User: What is the target, and where does the binder sit?

Reply: It is a Nudix hydrolase domain-containing protein from bacterial candidate phyla. The site spans helices, strands and loops, mixing many acidic side chains with some basic and hydrophobic ones. All structures and binding outcomes here are computed, not measured.

User: The target sequence is: MQLLKIIKHSDLFLPYNSESKEEVKIRKAARTVVFDNDNKIALLKVTNHNYHKLPGGGVEEGEDLAKALEREAMEEIGCKILVTAEIGKIIEHRDEWNLKQESYCYLAKLVGEKGQPDFTEKEMNDGFEIVWVSLDEAIEKLEKDLPDSHEGKFIKVRDLCFIKEAKKII

The starting minibinder, our first working design, is: GLTPEQRERASAAFAEFRARKQKDIERRPDRFDPERRRKIARMLRLMEDFIEGRLPSSELRAAMNDFVNYFDDDLDDFAYLLNLR

Backbone model:
Amino acid sequence: MQLLKIIKHSDLFLPYNSESKEEVKIRKAARTVVFDNDNKIALLKVTNHNYHKLPGGGVEEGEDLAKALEREAMEEIGCKILVTAEIGKIIEHRDEWNLKQESYCYLAKLVGEKGQPDFTEKEMNDGFEIVWVSLDEAIEKLEKDLPDSHEGKFIKVRDLCFIKEAKKII
Amino acid sequence: GLTPEQRERASAAFAEFRARKQKDIERRPDRFDPERRRKIARMLRLMEDFIEGRLPSSELRAAMNDFVNYFDDDLDDFAYLLNLR
Repeated sequence: MQLLKIIKHSDLFLPYNSESKEEVKIRKAARTVVFDNDNKIALLKVTNHNYHKLPGGGVEEGEDLAKALEREAMEEIGCKILVTAEIGKIIEHRDEWNLKQESYCYLAKLVGEKGQPDFTEKEMNDGFEIVWVSLDEAIEKLEKDLPDSHEGKFIKVRDLCFIKEAKKII
Repeated sequence: GLTPEQRERASAAFAEFRARKQKDIERRPDRFDPERRRKIARMLRLMEDFIEGRLPSSELRAAMNDFVNYFDDDLDDFAYLLNLR
């Protein structure tokens, strides 16, 4: 999968010096730009931290990327999806977590009807809401986002890059 | 070691985190087989041991790396405890 961007901690924050010499942990995640039947894509609005993100999350033990994406789509937007193309890969160096995150993003289409998400308590406390918007509206929303969390600042850069790349492909 | 003020903040954050995990298990039992429940219980004990000064931050960070694929939405809570100022 094509590497689209590397997002370093120093791109977003002052340098972080870990006192630990432990090996950097690598985490794989699957994400999607999924179109419904009205040519809208799904975003998750993180209401209490002022940003939007694409559906997706980490690959769990015993999963490949495809299974992780299927599970995350059901959990976060209540939808079955069909992957139609690869968008690309983004690497994040989250130095405060001693973490290298590799996000693999896919184009997809909605299969069947929209259902209900199954949010965790943390997601409910963060004010997760599903919004379906045009791809151009999604770009505008992420460009205007003002995340107040370290995670949100990485996500804004990452997911905006994925959505813009999706626009080039379609 | 944590200062008394740091420990107070950490203990409050841990209580909230623990309550969220308990509610997640109650509301989503199909997502929490016995192995996953054991890992959550171990994680909670390690976080508490760190807060109480029985576990150094390097050991909590190492343990977190073992759990990253199970606790994806919990990374901010770990980062908070590991970076108390």

Binder Arg20 lies against target Glu121 and Lys122, while binder Asp72 salt-bridges target Arg27 and hydrogen-bonds to Gly58's backbone. Briefly: Arg20Phe with Asp72Glu, and binding?

Reply: No predicted effect, so neither is kept. Phe20 retains both neighbours and adds target Asn125, and Glu72 pairs with target Arg27 and Arg31. Similar contacts probably explain the tie.

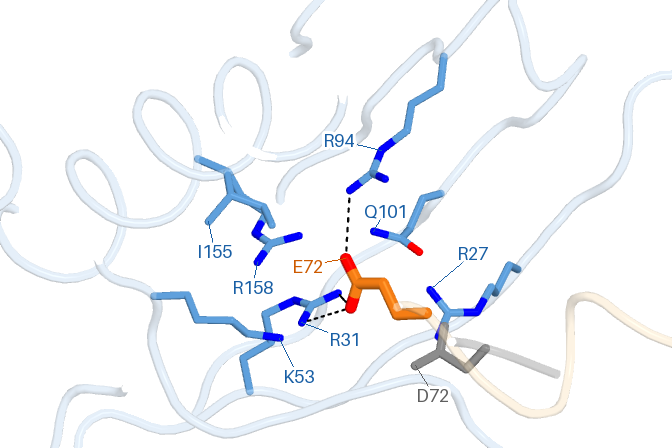
Asp72Glu, with the old side chain gray, the new one orange, and target residues including Arg27 and Arg31 blue. These views use one predicted model apiece and draw its polar contacts as dashes; the discussion ignores those that don't recur across predictions.

User: Next to Asp72, binder Asp73 hydrogen-bonds to target Thr120. Would Asp72Asn with Asp73Glu be a stronger or weaker candidate?

Reply: Neither; it is predicted to be equivalent, and the start stays. Asn72 hydrogen-bonds to target Arg27 and Gly58, and Glu73 still reaches target Thr120, suggesting that position 72 can do without its charge.

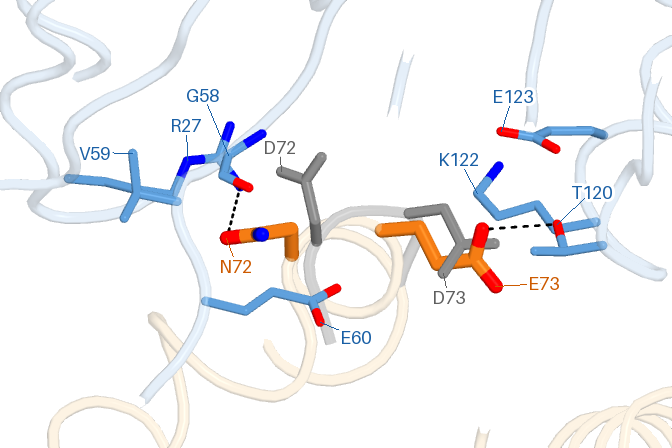
Asp72Asn and Asp73Glu with target Arg27, Gly58, Thr120 and Lys122.

User: Binder Arg61 grazes target Ser20, Glu22 and Asn98, and binder Val68 rests on target Lys25 and Arg27. If I introduce Arg61Val and Val68Gln, does binding go down?

Reply: Yes, predicted binding drops, so both are discarded. Val61 touches target Glu22, and Gln68 bonds to target Ile26's backbone. Losing either Val68's packing or a positive charge near acidic residues could be responsible.

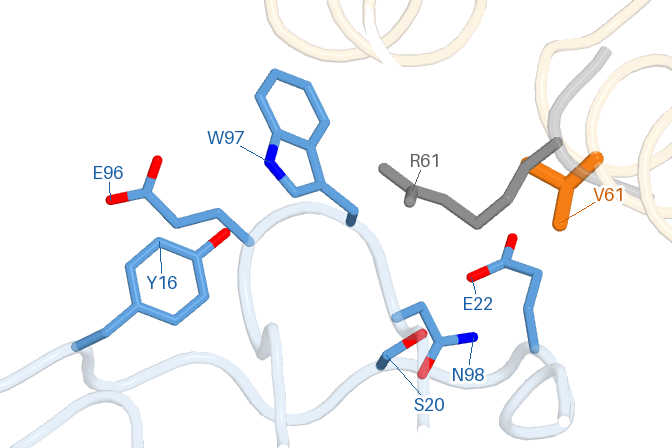
Arg61Val with target Ser20, Glu22 and Asn98.

User: Binder Met64 has no stable target contact, and binder Asn65 touches target Lys25. Indicate whether Met64Ile with Asn65Gln raises, lowers or preserves binding.

Reply: It raises predicted binding greatly, and this becomes the working design. Both new residues meet target Trp97, and Gln65 bonds to target Glu96's backbone. Binder Arg61 also engages target Tyr16 and Glu96. Covering the tryptophan's broad ring plausibly helps, though neither mutation can be credited alone.

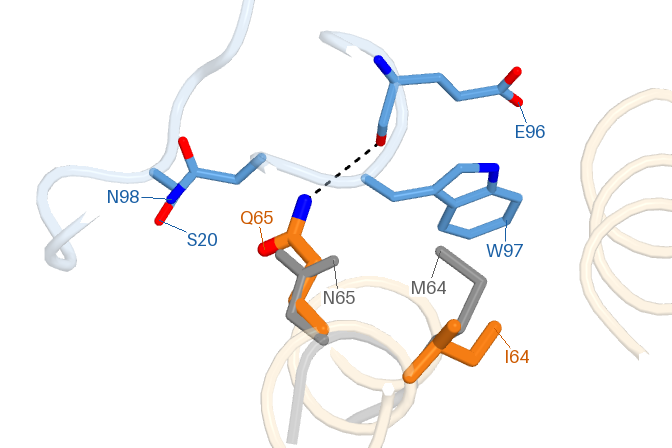
Met64Ile and Asn65Gln with target Glu96, Trp97 and Asn98, the old binder overlaid on the new pose.

User: Binder Arg36 only brushes target Glu60 here. Briefly: Arg36Lys and binding?

Reply: Essentially no computed effect, so arginine stays. Lys36 salt-bridges target Glu60, but exchanging one positive side chain for another apparently adds little.

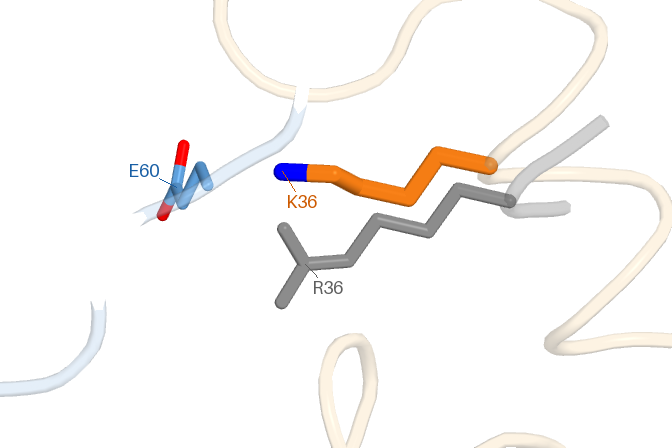
Arg36Lys with target Glu60.

User: Binder Asp24 touches target Thr120 and bonds to Glu121's backbone, while binder Arg61 holds target Tyr16 and Glu96. Would Asp24Asn with Arg61Gln be stronger or weaker?

Reply: Far weaker, the prediction suggests, and both are dropped. The binder cannot be placed reliably, so there are no new contacts to interpret. Glutamine cannot replace Arg61's salt bridge, but either mutation may contribute.

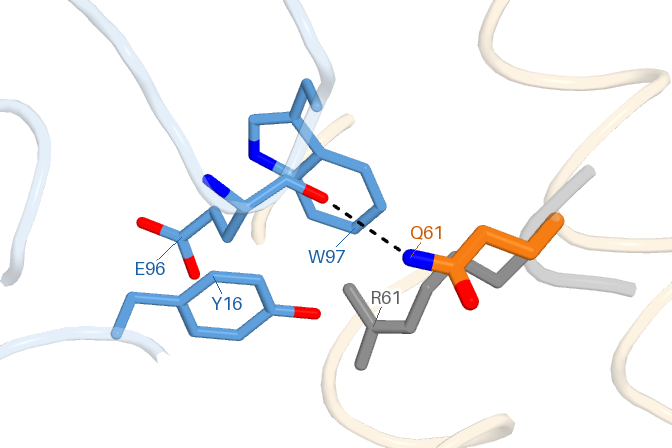
Arg61Gln with target Tyr16, Glu96 and Trp97.

User: Binder Ala79 scarcely reaches target Glu96 and Trp97. So if I introduce Ala79Arg, does binding go down?

Reply: No, predicted binding goes up, and Arg79 joins the working design. It lies against target Trp97, salt-bridges Glu96 and hydrogen-bonds to His150. Its length probably spans a gap that alanine leaves, delivering positive charge to an acidic patch.

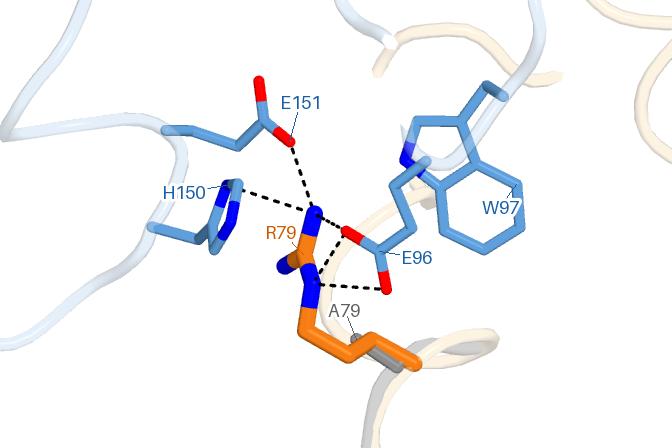
Ala79Arg with target Glu96, Trp97, His150 and Glu151.

User: Binder Leu75, like Arg79, touches target Trp97. Does Leu75Phe with Arg79Leu raise, lower or preserve binding?

Reply: It lowers modelled binding, so neither is kept. Phe75 adds target Leu99, while Leu79 keeps arginine's neighbours without the salt bridge or hydrogen bond. Those polar losses may outweigh the extra packing, although phenylalanine could also be at fault.

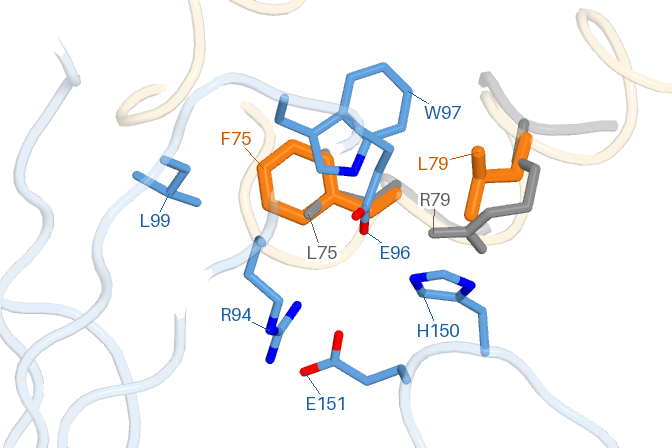
Leu75Phe and Arg79Leu with target Glu96, Trp97, Leu99 and His150.

User: Binder Glu35 makes no lasting target contact, and binder Arg36 now salt-bridges target Glu60. Briefly: Glu35Leu with Arg36Lys, and binding?

Reply: They improve predicted binding, and both are carried forward. Leu35 rests on target Glu61, and Lys36 keeps the salt bridge. Since Arg36Lys alone is neutral in an earlier design, Glu35Leu is the likelier cause, perhaps by removing a negative charge beside the target's acidic loop.

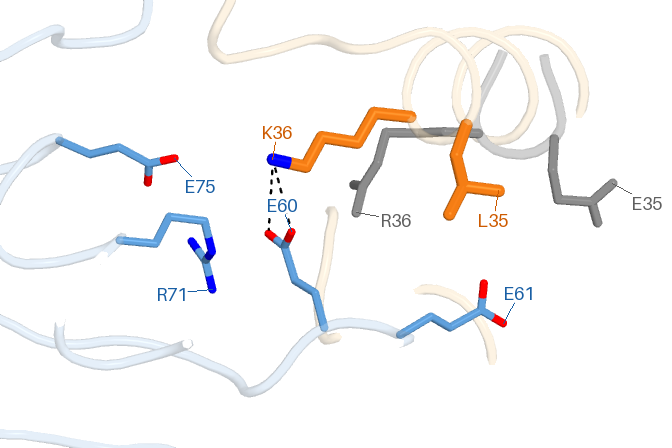
Glu35Leu and Arg36Lys with target Glu60, Glu61 and Arg71.

User: Binder Phe50 has no regular target partner, and binder Asp72 pairs with target Arg27. Would Phe50Leu with Asp72Gly be stronger or weaker?

Reply: Much weaker by prediction, so the working design stands. The binder shifts, Gly72 merely grazes target Trp97, and binder Asp73 takes over the salt bridge. Glycine may loosen the loop, or the smaller Leu50 may disturb the binder's own packing.

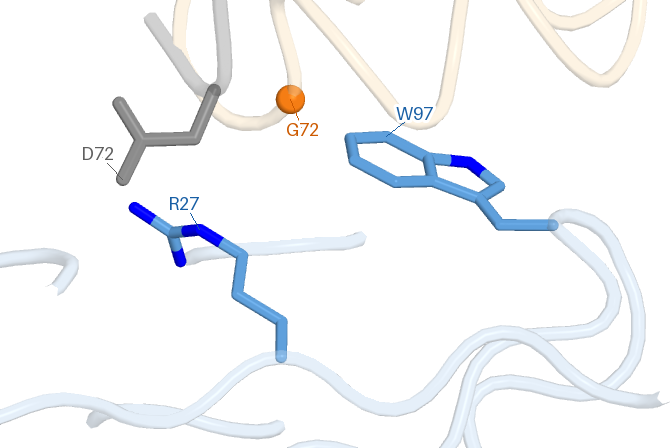
Asp72Gly with target Arg27 and Trp97.

User: Binder Asp66 salt-bridges target Lys25, while binder Phe71 lacks consistent target contact. With Asp66Gln and Phe71Val, does binding go down?

Reply: Yes, it is expected to drop, and neither stays. Neutral Gln66 hardly reaches target Lys25, and Val71 finds no partner. The lost charge pair is a plausible cost, as is removing a ring that may support the fold.

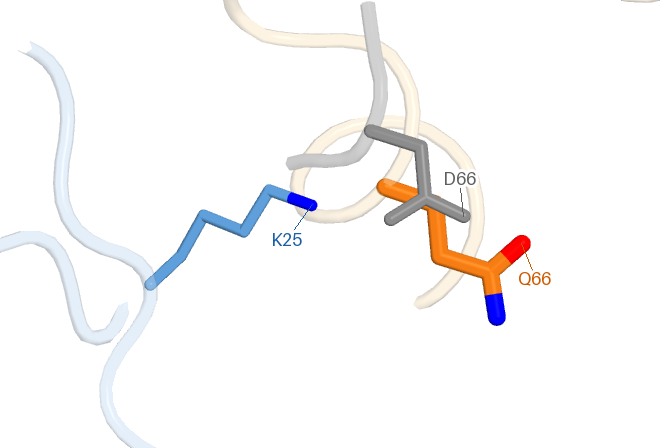
Asp66Gln with target Lys25.

User: Binder Arg20 touches target Glu121, and binder Val68 now lies on target Arg27 and Leu99. Indicate whether Arg20Asp with Val68Ile raises, lowers or preserves binding.

Reply: It preserves predicted binding, and the working design is unchanged. Asp20 hydrogen-bonds to target Asn125, possibly offsetting repulsion from Glu121. Ile68 supplies similar hydrophobic packing, against target Trp97 and Leu99.

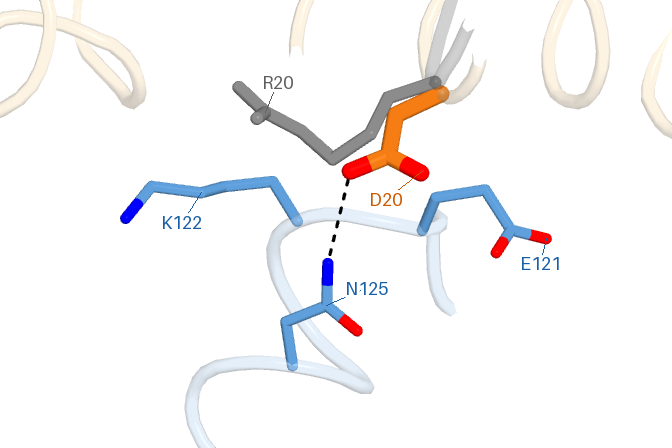
Arg20Asp with target Glu121, Lys122 and Asn125.

User: Binder Val68 and Asp72 both contact target Arg27. Briefly: Val68Ile with Asp72Gly, and binding?

Reply: No appreciable effect is predicted, so neither is adopted. Ile68 keeps target Leu99, while Gly72 all but loses target Arg27. That salt bridge thus looks dispensable, which casts suspicion on Phe50Leu in the earlier Asp72Gly design.

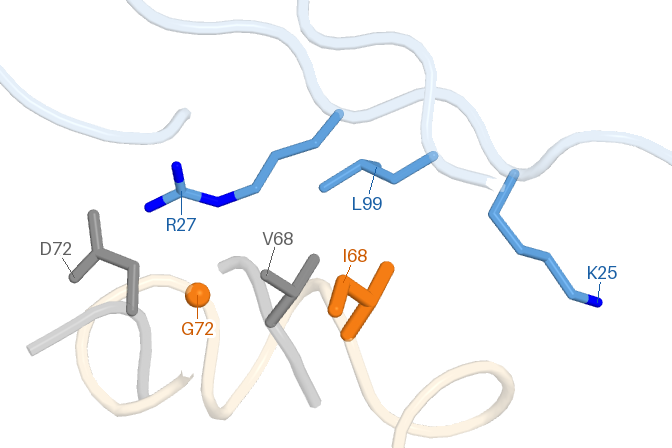
Val68Ile and Asp72Gly with target Lys25, Arg27 and Leu99.

User: Neither binder Gln22 nor Leu46 steadily touches the target. Would Gln22Leu with Leu46Ala be stronger or weaker?

Reply: Far weaker, as modelled, and both are rejected. The new residues also stay off the target, so direct contacts don't explain it. Trimming leucine to alanine might leave a cavity between the binder's helices.

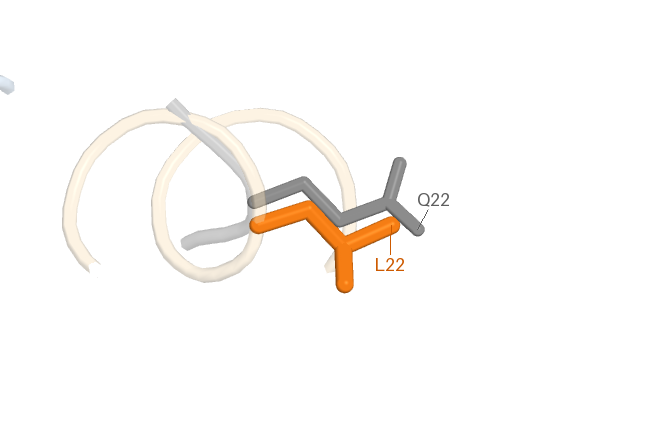
Gln22Leu, with no target residue near enough to draw.

User: Binder Asp24 sits against target Thr120 and Glu121, and binder Leu35 against target Glu61. If I introduce Asp24Asn and Leu35Arg, does binding go down?

Reply: Yes, computed binding falls, so both are left out. Arg35 gains a salt bridge to target Glu61, and Asn24 keeps the backbone bond to target Glu121. However, binder Asn24 and Arg28 both lose target Thr120, which may be the cost. Both designs containing Asp24Asn fare worse, though neither isolates it.

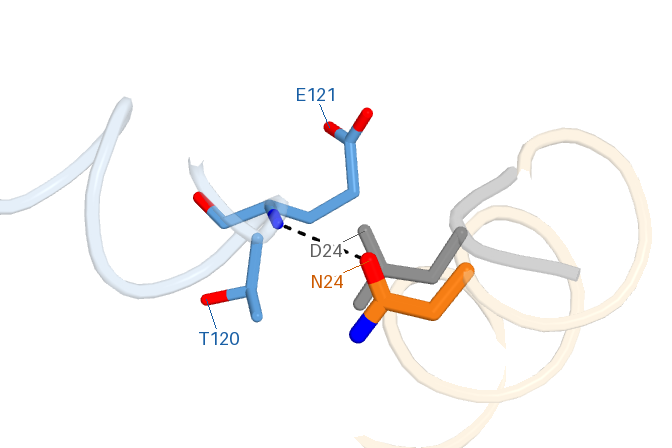
Asp24Asn with target Thr120 and Glu121.

User: Binder Phe78 skims target Trp97, and binder Arg79 now salt-bridges target Glu96 and Glu151. Does Phe78Met with Arg79Phe raise, lower or preserve binding?

Reply: It lowers predicted binding sharply, and neither is kept. The binder moves, Met78 has no stable target contact, and Phe79 touches only target Trp97. Losing arginine's charge fits the Arg79Leu result, though Phe78Met may contribute.

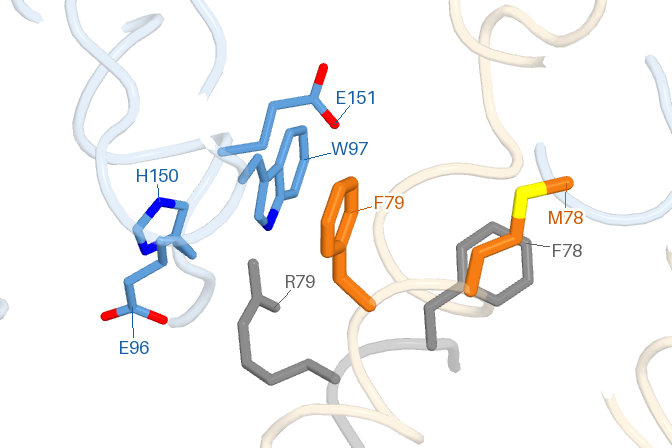
Phe78Met and Arg79Phe with target Glu96, Trp97, His150 and Glu151.

User: Which design is best overall?

Reply: The one carrying Glu35Leu, Arg36Lys, Met64Ile, Asn65Gln and Ala79Arg. It is predicted to bind far better than the start, with a confidently modelled interface.

Its sequence is: GLTPEQRERASAAFAEFRARKQKDIERRPDRFDPLKRRKIARMLRLMEDFIEGRLPSSELRAAIQDFVNYFDDDLDDFRYLLNLR

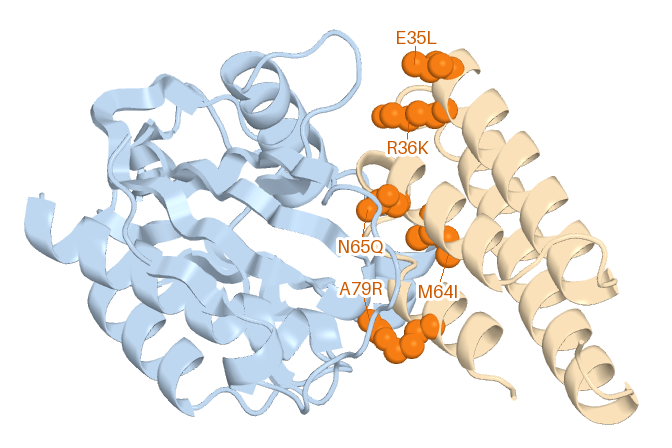
The final complex, with the target pale blue, the binder pale orange, and side chains that differ from the start as orange spheres.

User: What does this target want from a binder?

Reply: The predictions favor hydrophobic cover for target Trp97 and Leu99, from binder Ile64, Val68, Leu75 and Leu82, with Gln65 bonding to the nearby target backbone. They favor positive side chains at the acidic patches: binder Arg79 at target Glu96 and Glu151, lysine or arginine at binder position 36 for target Glu60, and binder Arg27, Arg28 and Arg31 around target Glu121, Glu123 and Glu75. Leucine appears to suit binder position 35, and aspartate position 24, while positions 20 and 72 seem tolerant.

They argue against hydrophobic replacements for binder Arg79 and, less certainly because the mutations come in pairs, against neutralizing Asp24, Arg61 or Asp66, or making position 68 polar. They also suggest not shrinking binder Leu46, Phe50, Phe71 or Phe78, which touch the target little if at all but may hold the helices in place.